The surface this nanobody covers on DNA-binding protein HU-1, from Halalkalibacterium halodurans, is a largely nonpolar stretch of helices and neighbouring strands and loops, with some polar and charged side chains.

Target sequence: MNKTELIHQVAERTQMSKKDAGEVVNTVFDVIAESLAQGDSVQLIGFGNFEVRERAARKGRNPQTGEEIDIAATKTPAFKAGKQLKDAVK

Starting nanobody: EVQLVESGGGLVQPGRSLTLSCAASGFIDFGFLMGWYRQAPGKQRELVAAIINRVTIYADSVKGRFTISRDNAKNSIYLQMNSLRPEDTALYYCAAFNFLTISGKSYWGQGTQVTVSS

Backbone model:
């Protein structure tokens, strides 16, 4: 299923035009992206949680030289499926 | 479960205003698309206005006259209907869609009648 087909399904279920359903679908993804960019999570009850996972800056060692190095903090978007979604794929 | 209860319908003269209210019971978060639909006798049900987060959508026939709003604290949406015309006569339904759940379940109220007659 691609984005066009997703928009079509939303249009049918909500009884609106494909143009308006496209605006709805785009809004959902834009809001999720904007929230994650600000460091906030998005919790969707009955589906899952969109979140930013962060690994703090830390000390490590160069495996070739043994020297201590600084490992920068990292951020990545992630999705944590809720129970209802996990059960649906069993 | 979500239940939707509409209110505010009635008989009004053309050019007058009405405000429709829809109170939701159960959990409605910002991910729900909520809206007003209407069905006139002998016609298919059509979208009037919808809201998701802060984005609003209006049917062309009501732009500039109707305003949808959402009060998350009261778990409610409203439809301010100004400059009412006879063609606005219909049964108005509140609806909520959570297409990000497994069931994809839609919720509909019982409808409130709006009649615009001279």
């Amino acid at each position: 299923m691609n984005k066009t087909e997703l928009i079509h399904q939303v249009a049918e279920r909500t009884q609106m035009s494909k143009k308006d359903a496209g605006e709805v679908v785009n809004t959902v993804f834009d809001v999720i992206a904007e929230s994650l960019a600000q460091g906030d999570s998005v919790q969707l009850i009955g589906f899952g949680n969109f979140e930013v996972r962060e690994r703090a800056a830390r000390k490590g060692r160069n495996p070739q030289t043994g020297e201590e190095i600084d490992i920068a903090a990292t951020k990545t978007p992630a999705f944590k499926a809720g129970k209802q979604l996990k059960d649906a794929v069993k | 479960e979500v239940q939707l209860v509409e209110s505010g319908g009635g008989l009004v003269q053309p050019g007058r205003s009405l405000t429709l209210s829809c109170a939701a019971s159960g959990f409605i978060d910002f991910g729900f698309l909520m809206g007003w639909y209407r069905q006139a006798p002998g016609k298919q049900r059509e979208l009037v206005a919808a809201i998701i987060n802060r984005v609003t959508i209006y049917a062309d026939s009501v732009k500039g006259r109707f305003t949808i709003s959402r009060d998350n604290a009261k778990n409610s949406i409203y439809l301010q209907m100004n400059s009412l015309r006879p063609e606005d006569t219909a049964l108005y339904y509140c609806a909520a869609f959570n297409f990000l759940t497994i069931s994809g379940k839609s919720y509909w109220g019982q409808g409130t009648q709006v009649t615009v007659s001279s």

All structures and binding outcomes here are predictions from a modelled interface, not measurements. Each mutant is built on the best design so far, the template, and compared with it. Edited residues always belong to the binder, whose binding loops are CDR1, CDR2 and CDR3.

## Mutant 1

Ser103 in CDR3 has no lasting contact with the target. Is Ser103 to Gly predicted to improve on the template?

Prediction: No, the two are roughly equal.

Glycine makes no lasting contact either. Binder Thr101 gains a hydrogen bond to the target's Gly46 backbone while binder Ile102 leaves target Ala88, with no apparent net benefit.

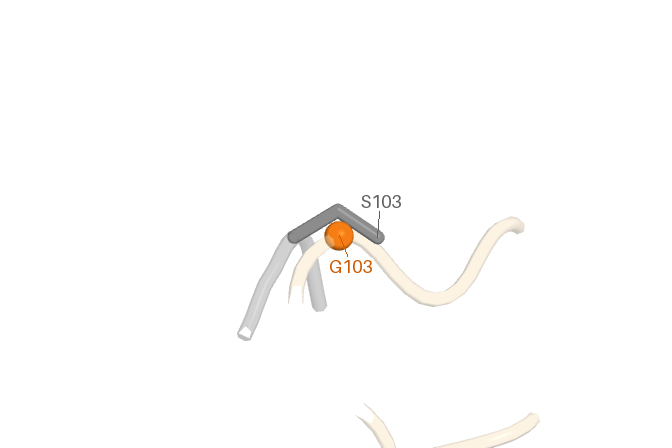
Ser103 to Gly, old side chain gray and new orange, with no target residue (otherwise blue) near enough to draw. Throughout, dashed lines are the polar contacts of just the one model drawn; the text counts only contacts that most of the models share.

## Mutant 2

Thr56 in CDR2 does not engage the target. Does Thr56 to His affect binding?

Prediction: It doesn't appear to.

Histidine also finds no partner, which probably explains the indifference.

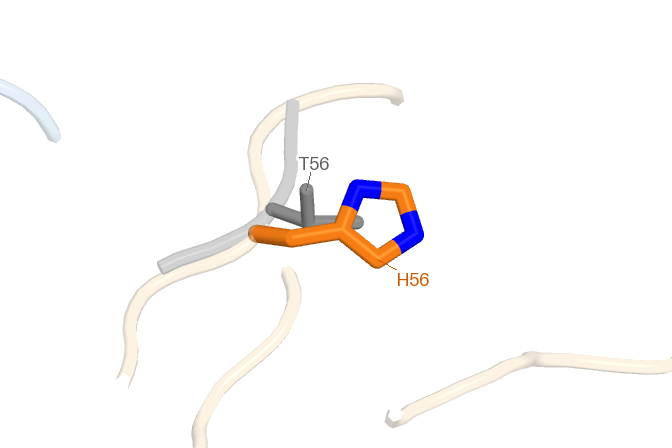
Thr56 to His, with no target residue near enough to draw.

## Mutant 3

In CDR1, Asp29 grazes target Gln43, Leu44 and Ile45, and Leu33 rests on target Thr14 and Val24. Is Asp29 to His with Leu33 to Phe worth synthesizing for tighter binding?

Prediction: No, it is expected to bind far worse.

The binder has no reliable placement. A ring may be too bulky at position 33, though either edit could be responsible.

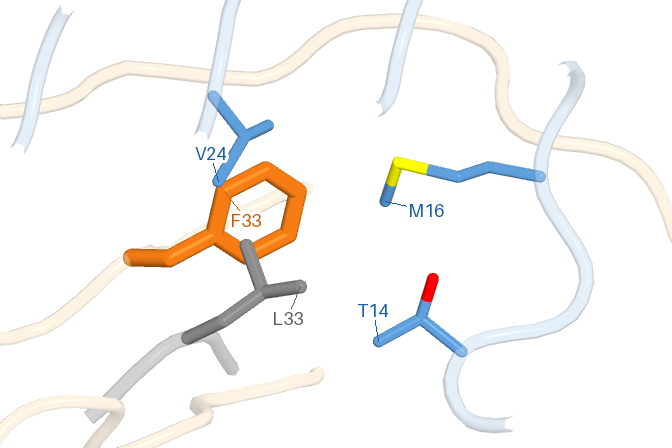
Leu33 to Phe, with target Thr14, Met16 and Val24.

## Mutant 4

Val55 in CDR2 lies against Glu23 and Thr27 on a target helix. Is Val55 to Lys predicted to be an improvement?

Prediction: Yes, and it becomes the template.

Lysine keeps both contacts and adds a salt bridge to target Glu23, while binder Phe30 gains target Val28. The lysine's hydrocarbon stem likely preserves the packing as its positive tip pairs with the acid.

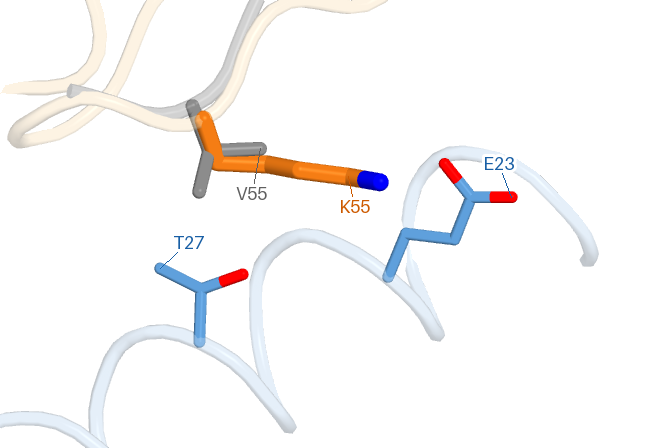
Val55 to Lys, with target Glu23 and Thr27.

## Mutant 5

Ile52 in CDR2 touches target Val24 and Thr27, and Leu100 in CDR3 touches target Val28 and Leu44. Does Ile52 to Pro with Leu100 to Arg affect binding?

Prediction: It seems to: modelled binding weakens greatly.

No dependable complex emerges. Proline may distort CDR2, and arginine may push a charge into a nonpolar patch, but their effects cannot be separated.

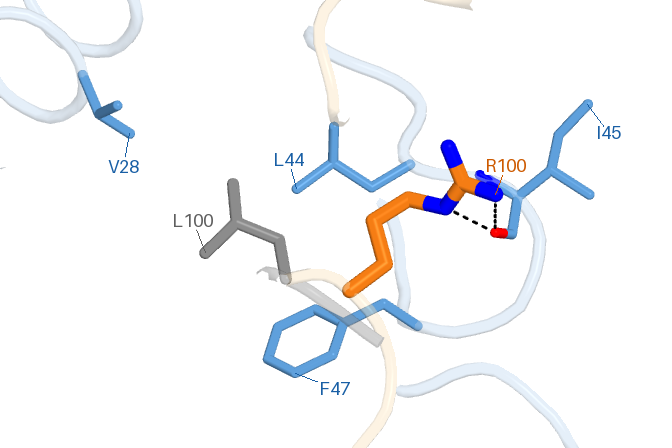
Leu100 to Arg, with target Val28, Leu44, Ile45 and Phe47.

## Mutant 6

In CDR2, Asn53 meets target Val31 and Ile57 meets target Asp20. Is Asn53 to Ala with Ile57 to Val worth making?

Prediction: No, it is expected to bind worse.

Both contacts persist, and binder Asp29 gains a hydrogen bond to the target's Ile45 backbone, so the contacts don't explain the decline. The smaller side chains may fit less snugly.

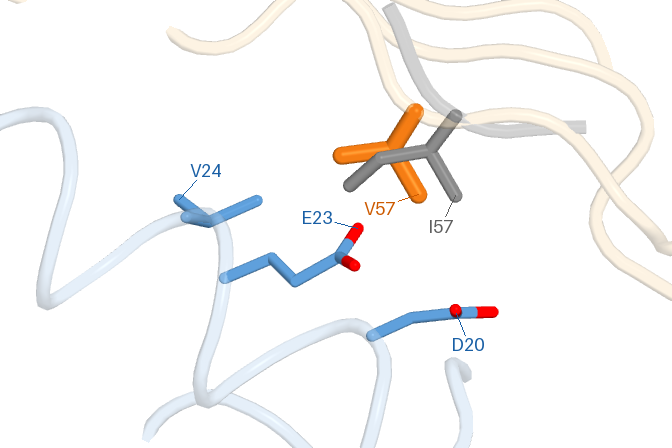
Ile57 to Val, with target Asp20, Glu23 and Val24.

## Mutant 7

Ile52 sits against the target helix at Val24 and Thr27. Is Ile52 to His predicted to beat the template?

Prediction: No, it is a large step backward.

Histidine touches target Val28 instead, and binder Trp108 loses target Gln15. A flat, polar ring probably suits this patch less well than a branched hydrocarbon.

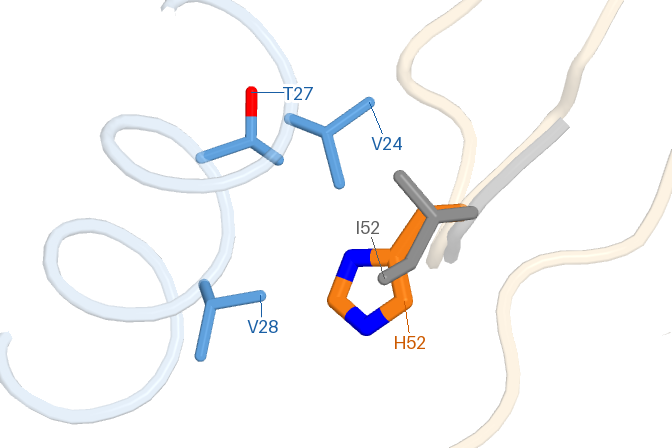
Ile52 to His, with target Val24, Thr27 and Val28.

## Mutant 8

Thr101 in CDR3 brushes Ile45 and Gly46 in a target loop. Does Thr101 to Ser affect binding?

Prediction: Apparently not.

Serine still skims target Gly46, suggesting that threonine's extra methyl group contributes little.

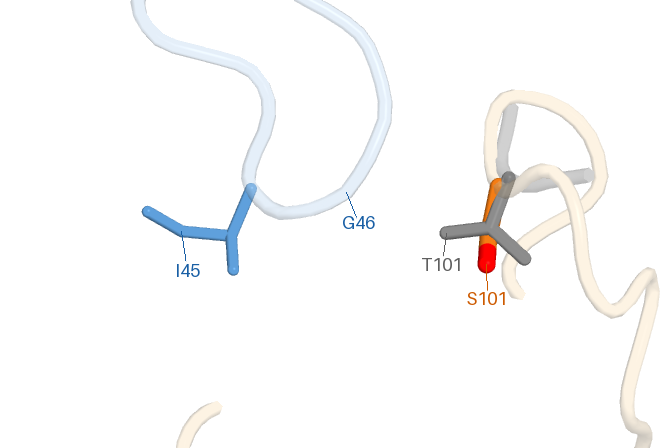
Thr101 to Ser, with target Ile45 and Gly46.

## Mutant 9

In CDR3, Phe97 covers target Arg13 and Thr14, and Leu100 covers target Val28 and Leu44. Is Phe97 to Gly with Leu100 to Gly worth synthesizing?

Prediction: No, computed binding is far weaker.

Gly97 loses hold of the target, and Gly100 only grazes target Gly46 and Phe47. The binder shifts: its Phe27 and Phe30 lose contacts, while its Phe32 meets target Val28, Val42 and Leu44. Removing two large side chains likely costs packing and loosens the loop.

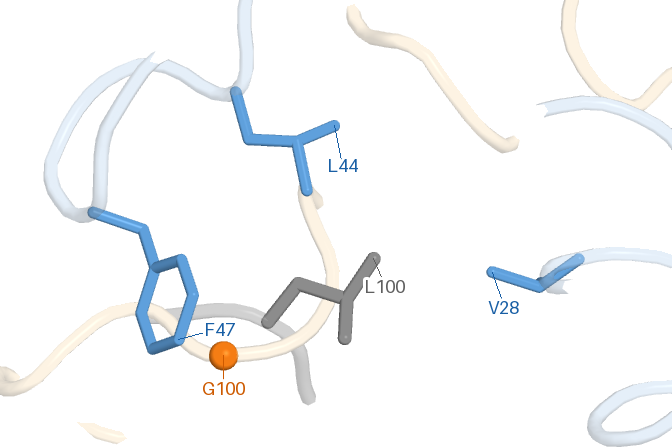
Leu100 to Gly, with target Val28, Leu44 and Phe47.

## Mutant 10

Ile57 in CDR2 leans on target Asp20. Is Ile57 to Asn predicted to be an improvement?

Prediction: No, it is much worse.

The binder cannot be placed with confidence. Although its partner is acidic, position 57 seems to need nonpolar bulk, which also fits the decline in mutant 6.

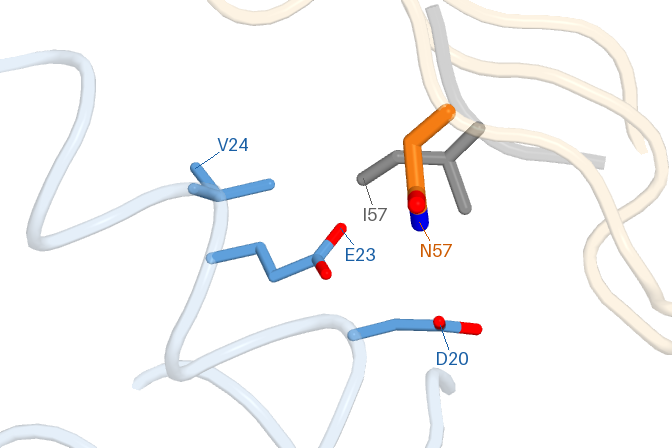
Ile57 to Asn, with target Asp20, Glu23 and Val24.

## Mutant 11

In CDR3, Phe99 contacts target Val24 and Val28, and Ile102 contacts target Gln84, Leu85 and Ala88. Does Phe99 to Leu with Ile102 to Val affect binding?

Prediction: It seems to: modelled binding improves, and both edits join the template.

Leu99 lightly touches target Val10, Thr14 and Val24. Val102 keeps target Gln84 and Leu85, and its backbone hydrogen bonds to the backbone of target Gly46, which also bonds to binder Thr101. Smaller side chains may let the two loops settle together, though neither edit can be credited alone.

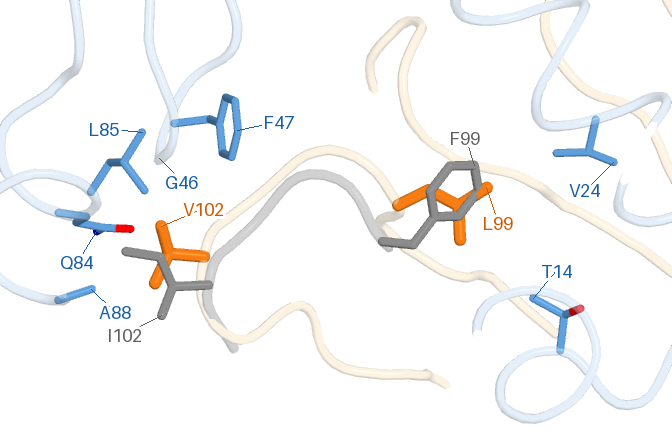
Ile102 to Val and Phe99 to Leu, with target residues including Val24, Gly46, Gln84 and Leu85.

## Mutant 12

Ala50 in CDR2 has no stable partner, while Val102 holds target Gly46, Gln84 and Leu85. Is Ala50 to Val with Val102 to Ser worth making for tighter binding?

Prediction: No, weaker binding is expected.

Val50 reaches target Met16, but Ser102 disengages and binder Thr101 loses its hydrogen bond. The loss in CDR3 may outweigh the new contact, or valine may crowd position 50.

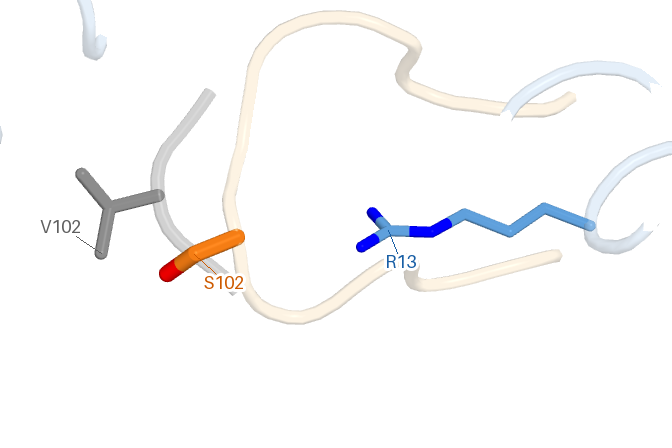
Val102 to Ser, with the old binder laid onto the new pose and target Arg13 drawn.

## Mutant 13

Thr101 now hydrogen bonds to the target's Gly46 backbone. Is Thr101 to Ser predicted to improve this template?

Prediction: No, they are about equal.

Serine only brushes target Ile45, Gly46 and Phe47, so that hydrogen bond appears dispensable.

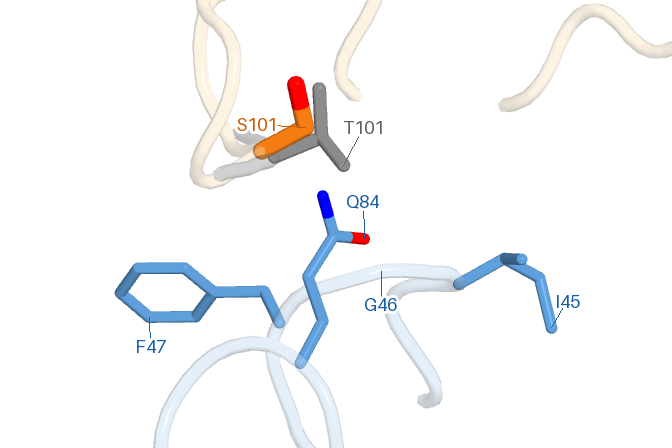
Thr101 to Ser, with target Ile45, Gly46, Phe47 and Gln84.

## Mutant 14

Ile52 still rests on target Val24 and Thr27. Does Ile52 to Leu affect binding?

Prediction: It doesn't appear to, and isoleucine stays.

Leucine retains only target Thr27. Unlike histidine, it matches isoleucine's size and nonpolar character, which probably makes it tolerable.

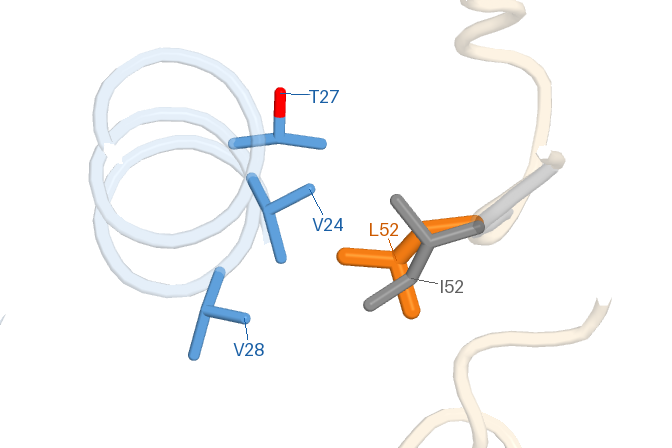
Ile52 to Leu, with target Val24, Thr27 and Val28.

## Mutant 15

In CDR1, Phe27 lies on target Ile45, and Leu33 on target Thr14 and Val24. Is Phe27 to Tyr with Leu33 to Trp worth synthesizing?

Prediction: No, it is expected to bind much worse.

There is no trustworthy pose to inspect. As in mutant 3, crowding at position 33 is plausible, but the tyrosine's hydroxyl could also matter.

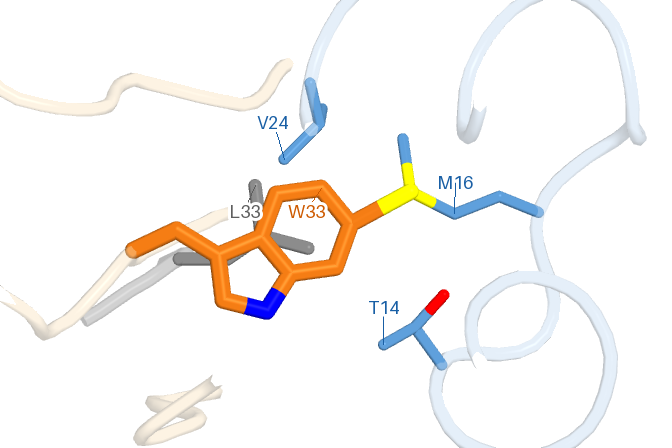
Leu33 to Trp, with target Thr14, Met16 and Val24.

## Mutant 16

Ala50 in CDR2 makes no lasting target contact. Is Ala50 to Tyr predicted to be an improvement?

Prediction: No, it is a major setback.

Tyrosine reaches target Val24, but binder Ile57 moves from target Asp20 to Glu23, and binder Arg45 loses a hydrogen bond to target Gln15. The ring likely wedges into too small a space and disturbs its neighbours.

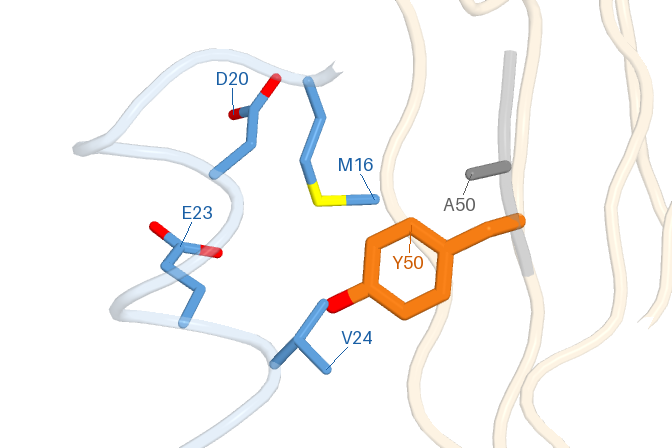
Ala50 to Tyr, with target Met16, Asp20, Glu23 and Val24.

## Mutant 17

Neither Gly31 in CDR1 nor Thr56 in CDR2 holds onto the target. Does Gly31 to Leu with Thr56 to Lys affect binding?

Prediction: It seems to: computed binding improves, and both edits enter the template.

Leu31 settles against target Val31, Lys56 finds no partner, and binder Phe30 loses target Leu44. The added nonpolar contact is a plausible cause, but neither edit is tested alone.

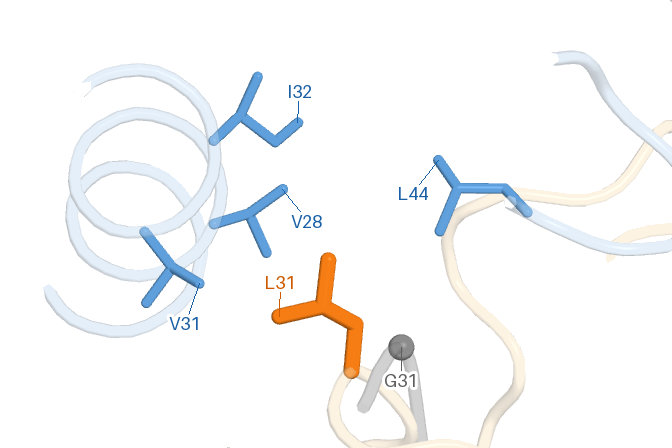
Gly31 to Leu, with target Val28, Val31, Ile32 and Leu44.

## Mutant 18

Phe27 still touches target Ile45, and Leu33 touches target Thr14 and Val24. Is Phe27 to Leu with Leu33 to Tyr worth making?

Prediction: No, modelled binding is far weaker.

The binder's placement is uncertain, as with every aromatic tried at position 33. That suggests limited room there, although each came with a second edit.

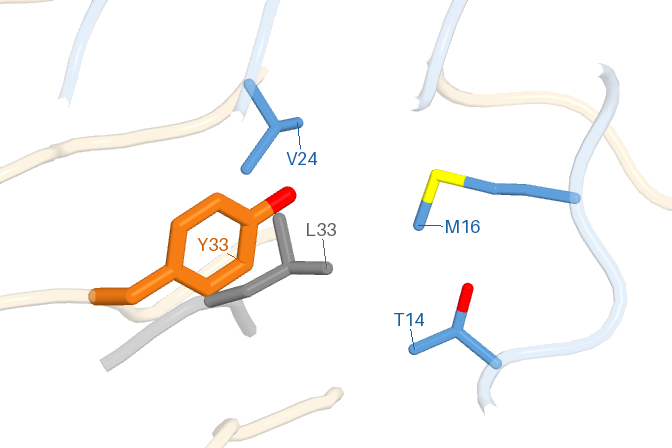
Leu33 to Tyr, with target Thr14, Met16 and Val24.

## Mutant 19

Thr101 keeps its hydrogen bond to target Gly46 in the current template. Is Thr101 to Ser predicted to be an improvement here?

Prediction: No, it is roughly equal, and threonine stays.

Serine merely skims target Gly46 and Phe47, again suggesting that this bond adds little.

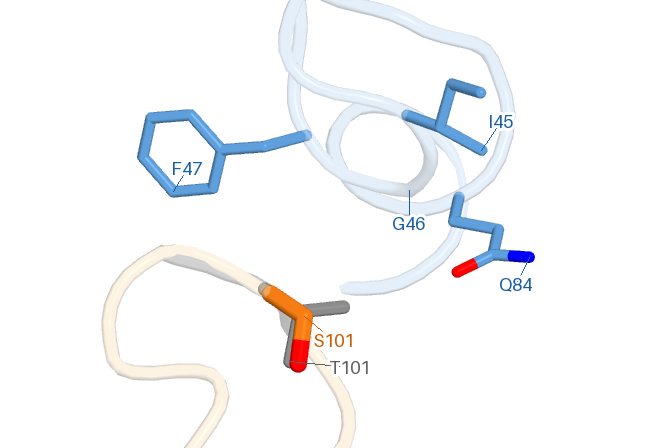
Thr101 to Ser, with target Ile45, Gly46, Phe47 and Gln84.

## What the target wants

The best design is mutant 17, which carries Gly31 to Leu, Val55 to Lys, Thr56 to Lys, Phe99 to Leu and Ile102 to Val. It is predicted to bind far better than the start, with moderate confidence in the modelled interface.

Final sequence: EVQLVESGGGLVQPGRSLTLSCAASGFIDFLFLMGWYRQAPGKQRELVAAIINRKKIYADSVKGRFTISRDNAKNSIYLQMNSLRPEDTALYYCAAFNLLTVSGKSYWGQGTQVTVSS

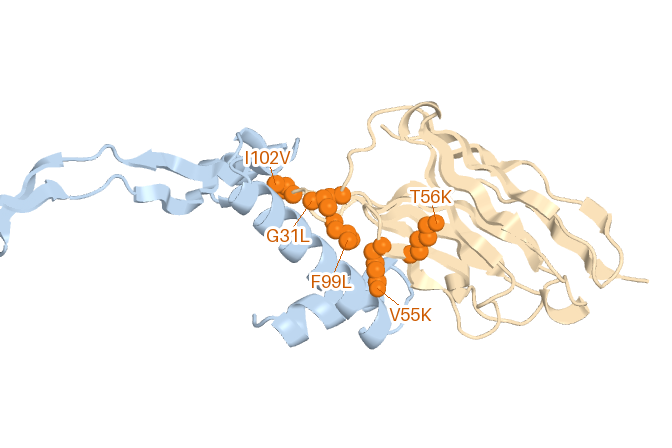
The final complex, target pale blue and binder pale orange, with side chains that differ from the start as orange spheres.

The predictions favor medium-sized nonpolar side chains along the target helix from Asp20 to Val31: the binder's Leu31, Leu33, Ile57, Leu100, and isoleucine or leucine at 52. They also favor lysine at binder position 55, opposite target Glu23. In CDR3 they prefer Leu99 with Val102, whose backbone bonds to target Gly46. The binder's Phe27 covers target Ile45, while its Phe97 and the unedited framework residues Tyr37, Arg45, Leu47 and Trp108 cover target Thr14 to Met16.

Binder positions 56, 101 and 103 tolerate the edits tried. The predictions disfavor histidine at 52, asparagine at 57 and tyrosine at 50. Less certainly, because the evidence comes from paired edits, they advise against aromatics at 33, proline at 52, arginine at 100, glycines at 97 and 100, and serine at 102.